# Antibody contacts with a bacterial ribbon-helix-helix protein

The site on this bacterial ribbon-helix-helix domain-containing protein poses a problem of mixed chemistry. Its largely helical surface combines a run of glutamates, several arginines, and a nonpolar patch of tryptophan and alanines. A binder has to cover the nonpolar groups while leaving the charged ones either water or a polar partner.

Target sequence: MRKRSLTIAGHRTSIALEPPFWEALQSIADARKVSLPNLIAEIDETREDPNLSSAIRVFVLAWFRSAARA

Starting antibody Fv: VH: QVQLVQSGAEVKKPGASVKVSCKAFGYTFTRYVIHWVRQAPGQGLEWVGWILPKSGKAGYAQKFQGRVTMTRDTSISTAYMELSRLRSDDTAVYYCARSDSRDPEYYFDVWGQGTMVTVSS VL: DIQMTQSPSSVSASVGDRVTIACRASQDIISFLNWYQQRPGKAPQLLIYAADDLQSGVPSRFSGSGSGTDFTLTINSLQPEDFATYYCQQGLADPLTFGGGTKLEIK

A model of the two together, with the target as the first chain:
Amino acid sequence: MRKRSLTIAGHRTSIALEPPFWEALQSIADARKVSLPNLIAEIDETREDPNLSSAIRVFVLAWFRSAARA
Amino acid sequence: QVQLVQSGAEVKKPGASVKVSCKAFGYTFTRYVIHWVRQAPGQGLEWVGWILPKSGKAGYAQKFQGRVTMTRDTSISTAYMELSRLRSDDTAVYYCARSDSRDPEYYFDVWGQGTMVTVSS
Amino acid sequence: DIQMTQSPSSVSASVGDRVTIACRASQDIISFLNWYQQRPGKAPQLLIYAADDLQSGVPSRFSGSGSGTDFTLTINSLQPEDFATYYCQQGLADPLTFGGGTKLEIK
């Protein structure tokens, strides 16, 4: 588990994710041509799950399931 | 019923600014990204940028960077796009549209009716 | 930026015909390709997302296919209400970009 502090929409937020999820999330941000903080802000603000780390893992899973369909 | 309702048509002089509104109905405004897309007469569609209604954070296509500002008022479920230093090639219909960020791709499932902005001398 | 190229730019067809419209991306966009219908004087409406998923309420005569860079919209048994302009759009990366459109006209 790797904890990182990021400024998300003007607020310092601490997020803990397993290293493979950090790597995947950065790869998604690169593919979308958006910053990692902006990608996380989008997930955070539109999520139904009260747990941000869980919402991020689900988003990463959804991304790679969509890619596998291709 | 889910819909986006936009402000009425505008006629502007070059160098002026315009502010278009987009009011959301029938859904939780803060849970969807709002995008702005324009269409010049007889032309295709061009993406302008997005706004996250909860925080007000926005991102703009590089072409519009420095001339566009996107804002919102969550108390009335309304998004705004302001375009400054208008020129004749800004003449277009401006649409707002929403996307669902729970999906990994951006698609626009609901569109406003469009706002015609005419820039003429 | 990801360039989206549609072909043809226009097509003339009769009610009952089968029509196909092509969309090509300048780089791999996975299956993040969406199709919209725009009737004259109206806002675009979503037909298909994720290359082949029909939006709720869209008739089954519309279908999408493709992945990577090459995508197709197919309209089987063309109806009078289908005469409109069709746009593809990549949903992968900023700036989001649209194809130039395909105008479908009555023959």

All structures and binding effects described here are computed, and none is measured. Antibody residues carry H: for the heavy chain or L: for the light chain, numbered sequentially along each, and target residues have no prefix. Each step is compared with the current lead, initially the starting Fv.

## The light chain near Trp63 and Arg69

With L:Leu92→Asp, predicted affinity decreases sharply. The leucine, in CDR-L3, rests against Trp63, whereas the aspartate variant has no reliable docked structure. A likely reason is that a carboxylate is costly to strip of water and makes a poor cover for an indole ring.

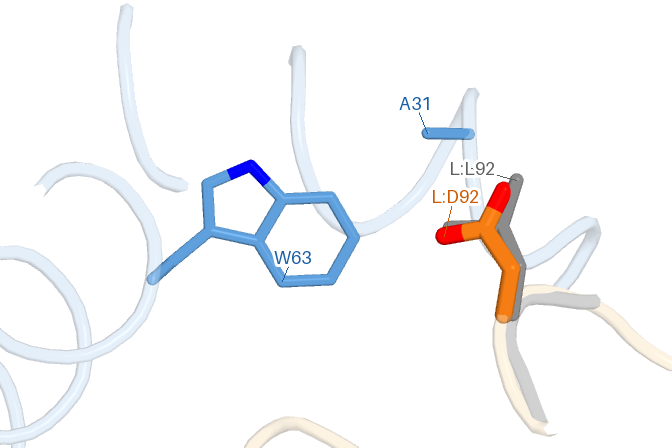
L:Leu92→Asp is overlaid on the earlier pose near Ala31 and Trp63, with the old side chain gray, the new one orange and target residues blue. The close-ups each come from a single predicted structure, whose polar contacts are dashed; only those that persist from model to model count as bonds in the text.

L:Ser31→Tyr comes out far behind in the prediction. This CDR-L1 serine only grazes Arg69 and Ala70, and with tyrosine the binding arrangement becomes uncertain. There is little contact to lose, so the trouble may be a lack of room for the ring.

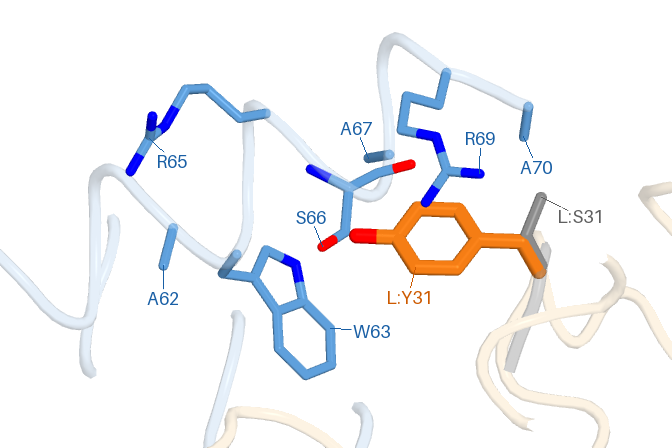
L:Ser31→Tyr is overlaid on the earlier pose beside Ser66, Arg69 and Ala70.

## Around Glu45 and Arg32

H:Ser55→Asn underperforms badly in silico. In CDR-H2, the serine hydrogen-bonds to Glu45 through both its backbone and its hydroxyl, but the asparagine variant cannot be placed with confidence. Although asparagine also donates hydrogen bonds, its longer side chain probably cannot reproduce this compact grip.

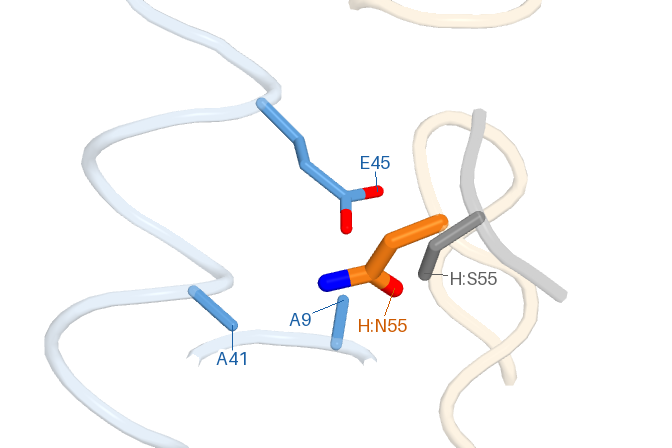
H:Ser55→Asn is superimposed on the earlier pose with Ala9, Ala41 and Glu45.

L:Asp94→Glu comes out ahead in the prediction and becomes the current lead. This CDR-L3 position keeps its backbone-to-backbone hydrogen bond with Arg32 and now also leans on Val34. The extra methylene plausibly supplies reach and nonpolar contact without changing the charge.

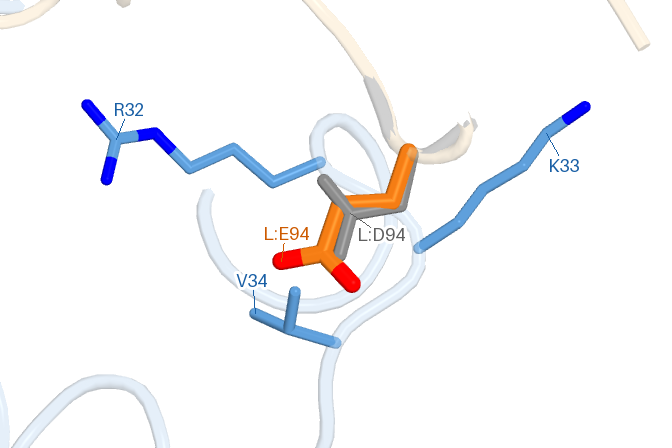
L:Asp94→Glu appears beside Arg32, Lys33 and Val34.

The next step combines H:Arg31→Lys/H:Tyr106→Phe/L:Ile30→Arg, and predicted affinity decreases. In CDR-H1, the arginine bonds to the Arg47 backbone and lies against Glu48, while lysine only skims Thr46 and Glu48. In CDR-H3, phenylalanine stays against Arg32 and Glu42 but lacks the tyrosine's hydrogen bonds to both. In CDR-L1, L:Arg30 keeps the Ala67 contact, meets Trp63 and bonds to its backbone.

Elsewhere, H:Lys57 gains a hydrogen bond to Asn38, H:Val33 parts from Glu42, and H:Leu52 parts from Ala41 and Glu42. No single replacement can be blamed, and none is kept from this step.

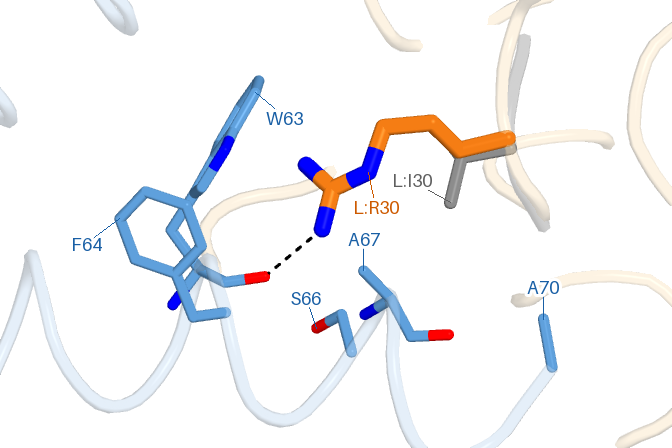
L:Ile30→Arg is shown with Trp63, Ser66, Ala67 and Ala70.

H:Ser55→Val falls far behind the current lead in the prediction. Valine has a branched hydrocarbon where serine offers Glu45 a hydroxyl, and no dependable complex emerges. Depriving the carboxylate of that partner is the probable cost.

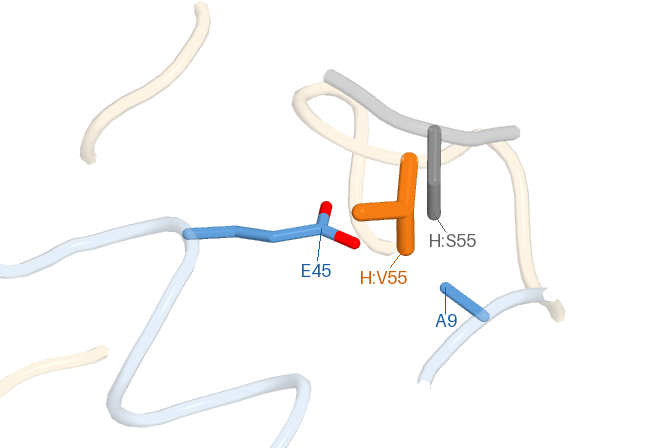
H:Ser55→Val is laid onto the earlier pose near Ala9 and Glu45.

## CDR-H3 against the helices

Predicted affinity decreases steeply with H:Pro104→Ser. The proline nestles against Ala62 and Trp63, with its backbone bonded to Arg32, while the serine variant has no well-defined placement. Proline provides both nonpolar surface and backbone rigidity, and losing either could matter.

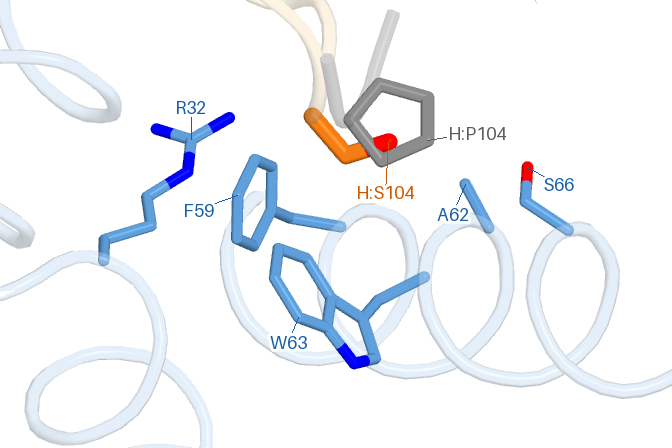
H:Pro104→Ser is overlaid on the earlier pose among Arg32, Phe59, Ala62 and Trp63.

H:Ser101→Tyr underperforms by a wide margin in silico. The serine fits against Glu42 and Thr46 and hydrogen-bonds to the glutamate. The tyrosine complex is too uncertain for its contacts to be read, but the ring may simply be too large.

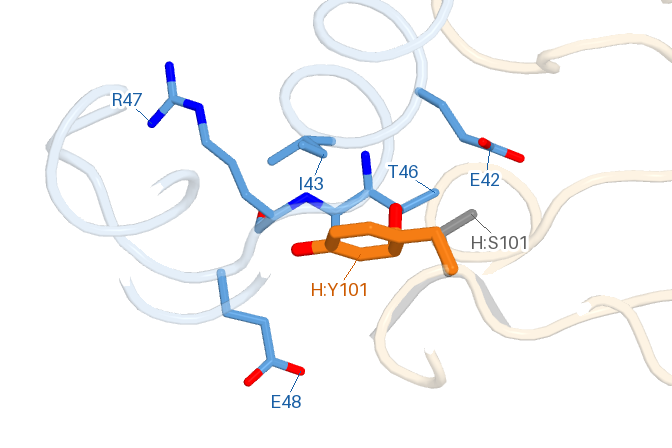
H:Ser101→Tyr appears with Glu42, Ile43, Thr46 and Glu48.

H:Ser101→Lys also comes out far behind in the prediction, again without a trustworthy bound structure. A positive charge beside Glu42 looks attractive, yet the two replacements together suggest that small size counts for more here than charge pairing. The serine stays.

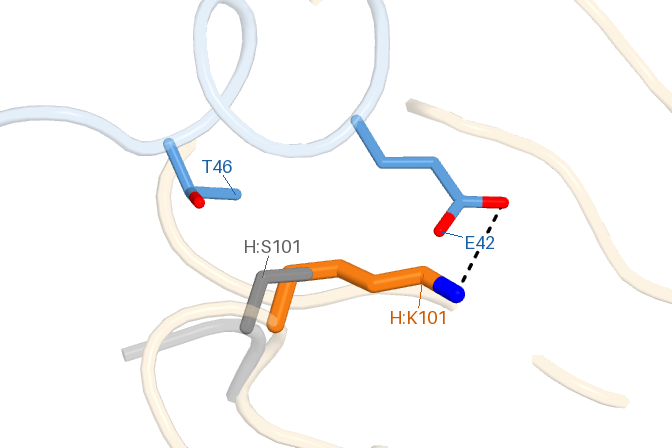
H:Ser101→Lys is drawn next to Glu42 and Thr46.

## CDR-H1 and CDR-H2 along the acidic stretch

With H:Lys57→Leu, predicted affinity increases greatly, and the variant becomes the current lead, retaining L:Glu94. The CDR-H2 lysine hardly reaches Asn38, whereas leucine settles against Ala9 in a target loop. Across the interface, L:Ile30 picks up Ala70. The gain plausibly comes from exchanging a flexible, little-used charge for a hydrophobic contact.

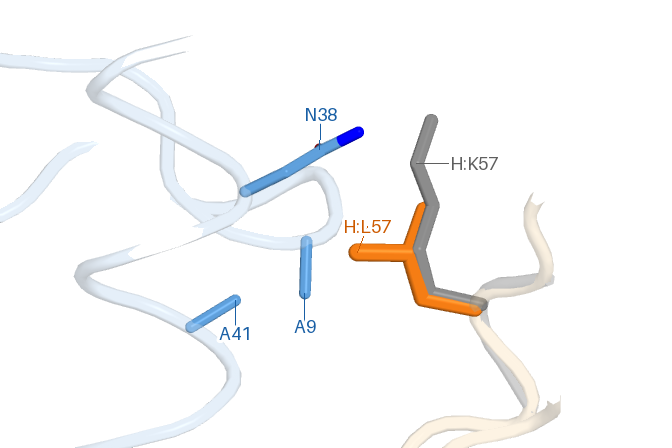
H:Lys57→Leu is shown with Ala9, Asn38 and Ala41.

H:Arg31→Lys, on its own, comes out about level in the prediction and is not adopted. In the current lead, the arginine only brushes the stretch from Glu45 to Glu48. Lysine bonds to the Arg47 backbone, while L:Ile30 loses Ala70. Either basic side chain appears acceptable.

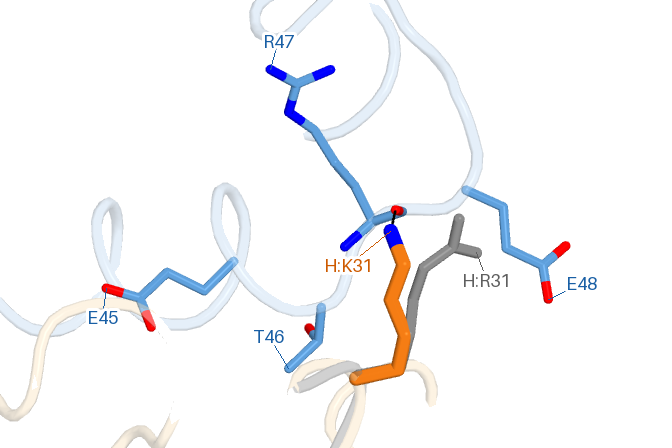
H:Arg31→Lys appears alongside Glu45, Thr46, Arg47 and Glu48.

H:Ser55→His underperforms heavily in silico. Histidine keeps the backbone bond to Glu45, touches Ala9, Asp44 and Glu45, and hydrogen-bonds to Asp44, but the side-chain bond to Glu45 disappears. Nearby, H:Lys54 gains a bond to the Glu45 backbone and H:Val33 loses Glu42. H:Ser101 trades its bond to the Glu42 side chain and its packing on Thr46 for bonds to the Glu42 backbone and to Thr46. The added contacts apparently cannot replace the serine's close fit to Glu45, a reading that also fits asparagine and valine.

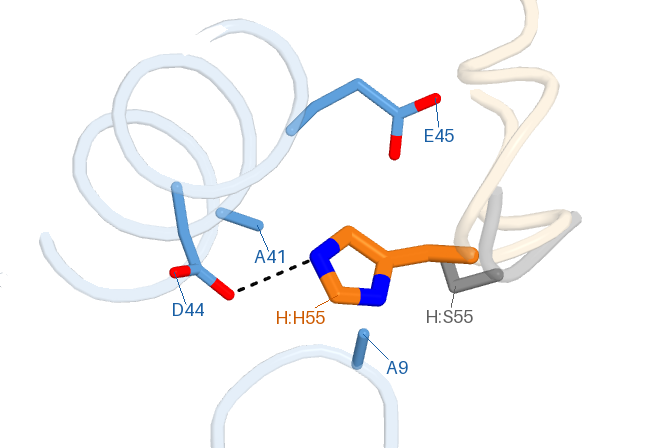
H:Ser55→His is drawn among Ala9, Ala41, Asp44 and Glu45.

## Nonpolar contacts on both chains

L:Ile30→Glu brings a large decrease in predicted affinity. Isoleucine spans Trp63, Ala67 and Ala70, while glutamate makes only glancing contact with the first two. As with L:Leu92→Asp, this nonpolar patch seems to offer a carboxylate little in return for lost water.

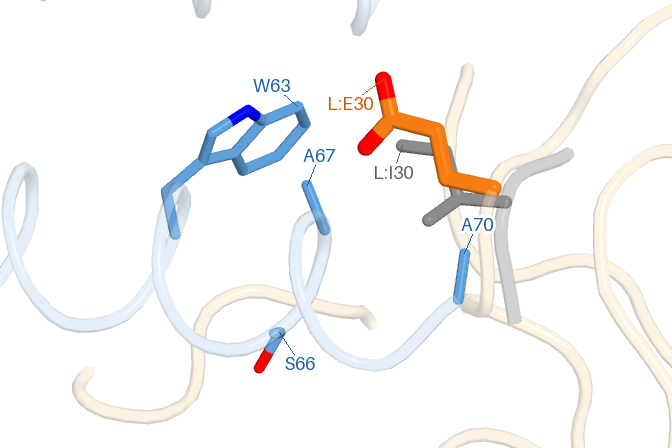
L:Ile30→Glu is shown beside Trp63, Ser66, Ala67 and Ala70.

H:Leu52→Phe ends up far behind in the prediction. The CDR-H2 leucine lies across Ala41, Glu42 and Glu45, and phenylalanine retains only the glutamates. H:Val33 also loses Glu42, H:Leu57 loses Ala9, and H:Ser101 switches its hydrogen bond from Glu42 to Thr46. The larger, rigid ring probably unsettles its neighbours' fit.

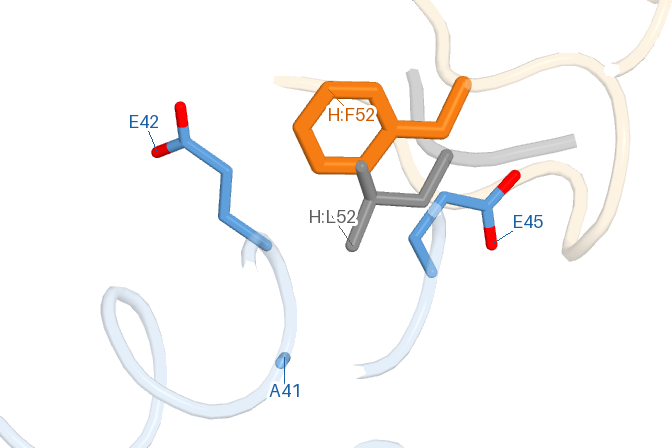
H:Leu52→Phe appears with Ala41, Glu42 and Glu45.

L:Ala93→Ser leaves predicted affinity essentially unchanged, and the current lead keeps alanine. Both residues sit against Arg32 and Lys33 from CDR-L3, and the added hydroxyl finds no hydrogen-bond partner on the target.

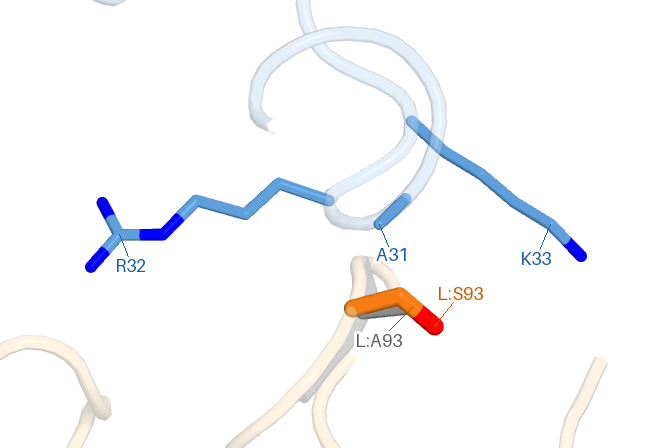
L:Ala93→Ser is drawn near Ala31, Arg32 and Lys33.

## The heavy chain near Thr46 and Arg32

H:Arg31→Lys/H:Asp103→Ser/H:Tyr106→Ile outperforms the current lead in silico, and all three replacements are carried forward. Where the arginine makes only faint contact, H:Lys31 rests on Thr46 and bonds to the Arg47 backbone. In CDR-H3, H:Asp103 grazes Arg32 and Phe59, and serine grazes only Phe59. H:Ile106 stays against Arg32 but gives up the tyrosine's Glu42 contact and its hydrogen bonds to both residues. L:Ile30 again loses Ala70.

These contacts do not readily explain the gain. Since the lysine alone is about neutral, the CDR-H3 replacements probably contribute, separately or in combination with it, but neither is isolated.

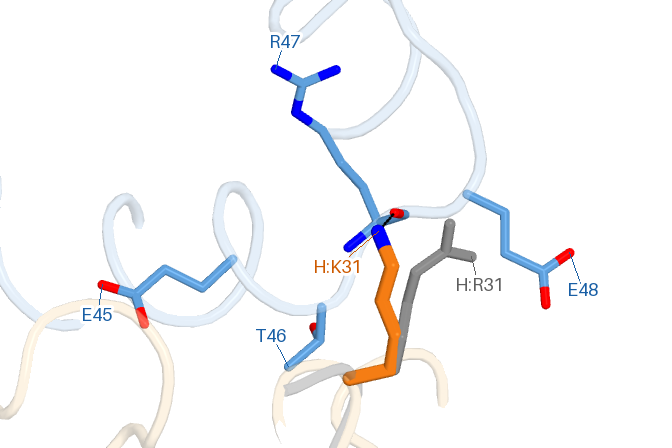
H:Arg31→Lys is shown with Glu45, Thr46, Arg47 and Glu48.

H:Tyr32→Leu performs about the same in silico and is not kept. The CDR-H1 tyrosine scarcely meets Thr46, and leucine has no consistent contact with the target. H:Lys31 loses its packing on Thr46, H:Ser101 its bond to Glu42, and L:Asp52 its salt bridge with Arg69. Why these losses cost so little is unclear.

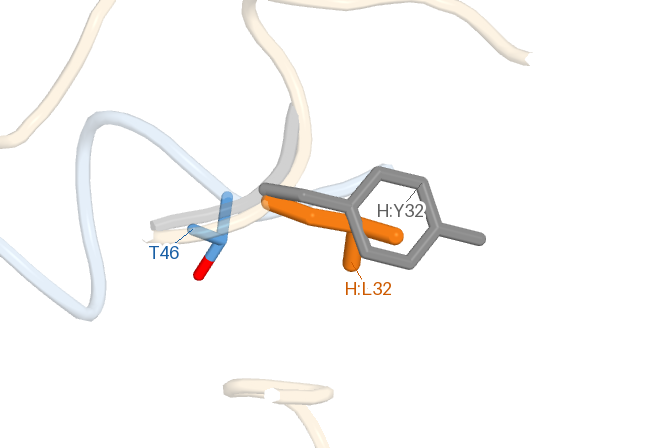
H:Tyr32→Leu appears next to Thr46.

## The interface as a whole

The best design overall carries H:Arg31→Lys/H:Lys57→Leu/H:Asp103→Ser/H:Tyr106→Ile/L:Asp94→Glu. It comes out far ahead of the starting Fv in the prediction, with a confidently modelled interface.

Final Fv: VH: QVQLVQSGAEVKKPGASVKVSCKAFGYTFTKYVIHWVRQAPGQGLEWVGWILPKSGLAGYAQKFQGRVTMTRDTSISTAYMELSRLRSDDTAVYYCARSDSRSPEIYFDVWGQGTMVTVSS VL: DIQMTQSPSSVSASVGDRVTIACRASQDIISFLNWYQQRPGKAPQLLIYAADDLQSGVPSRFSGSGSGTDFTLTINSLQPEDFATYYCQQGLAEPLTFGGGTKLEIK

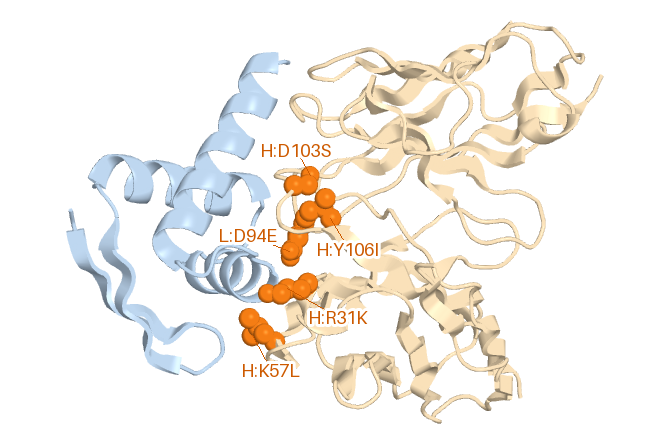
The whole final complex shows the target in pale blue, the binder in pale orange, and side chains that differ from the start as orange spheres.

Around Trp63 and its neighbouring alanines, the predictions favor nonpolar cover from L:Ile30, L:Leu92 and H:Pro104, with L:Phe32 also lying against the tryptophan. At Glu42 and Glu45, they favor the small hydroxyl side chains of H:Ser101 and H:Ser55, alongside the aliphatic H:Leu52. Toward the target's loops, they prefer leucine at H:57 to reach Ala9 and glutamate at L:94 to reach Val34.

Modelled salt bridges join H:Arg102 to Glu48 and both L:Asp52 and L:Asp53 to Arg69, though no step replaces these residues. H:31, H:32 and L:93 tolerate the single replacements tried, while H:Ser103 and H:Ile106 are supported only as a set with H:Lys31. The predictions argue against acids at L:30 and L:92, serine in place of H:Pro104, and bulkier side chains at H:52, H:55, H:101 and L:31, even where a new charge or an extra contact looks inviting.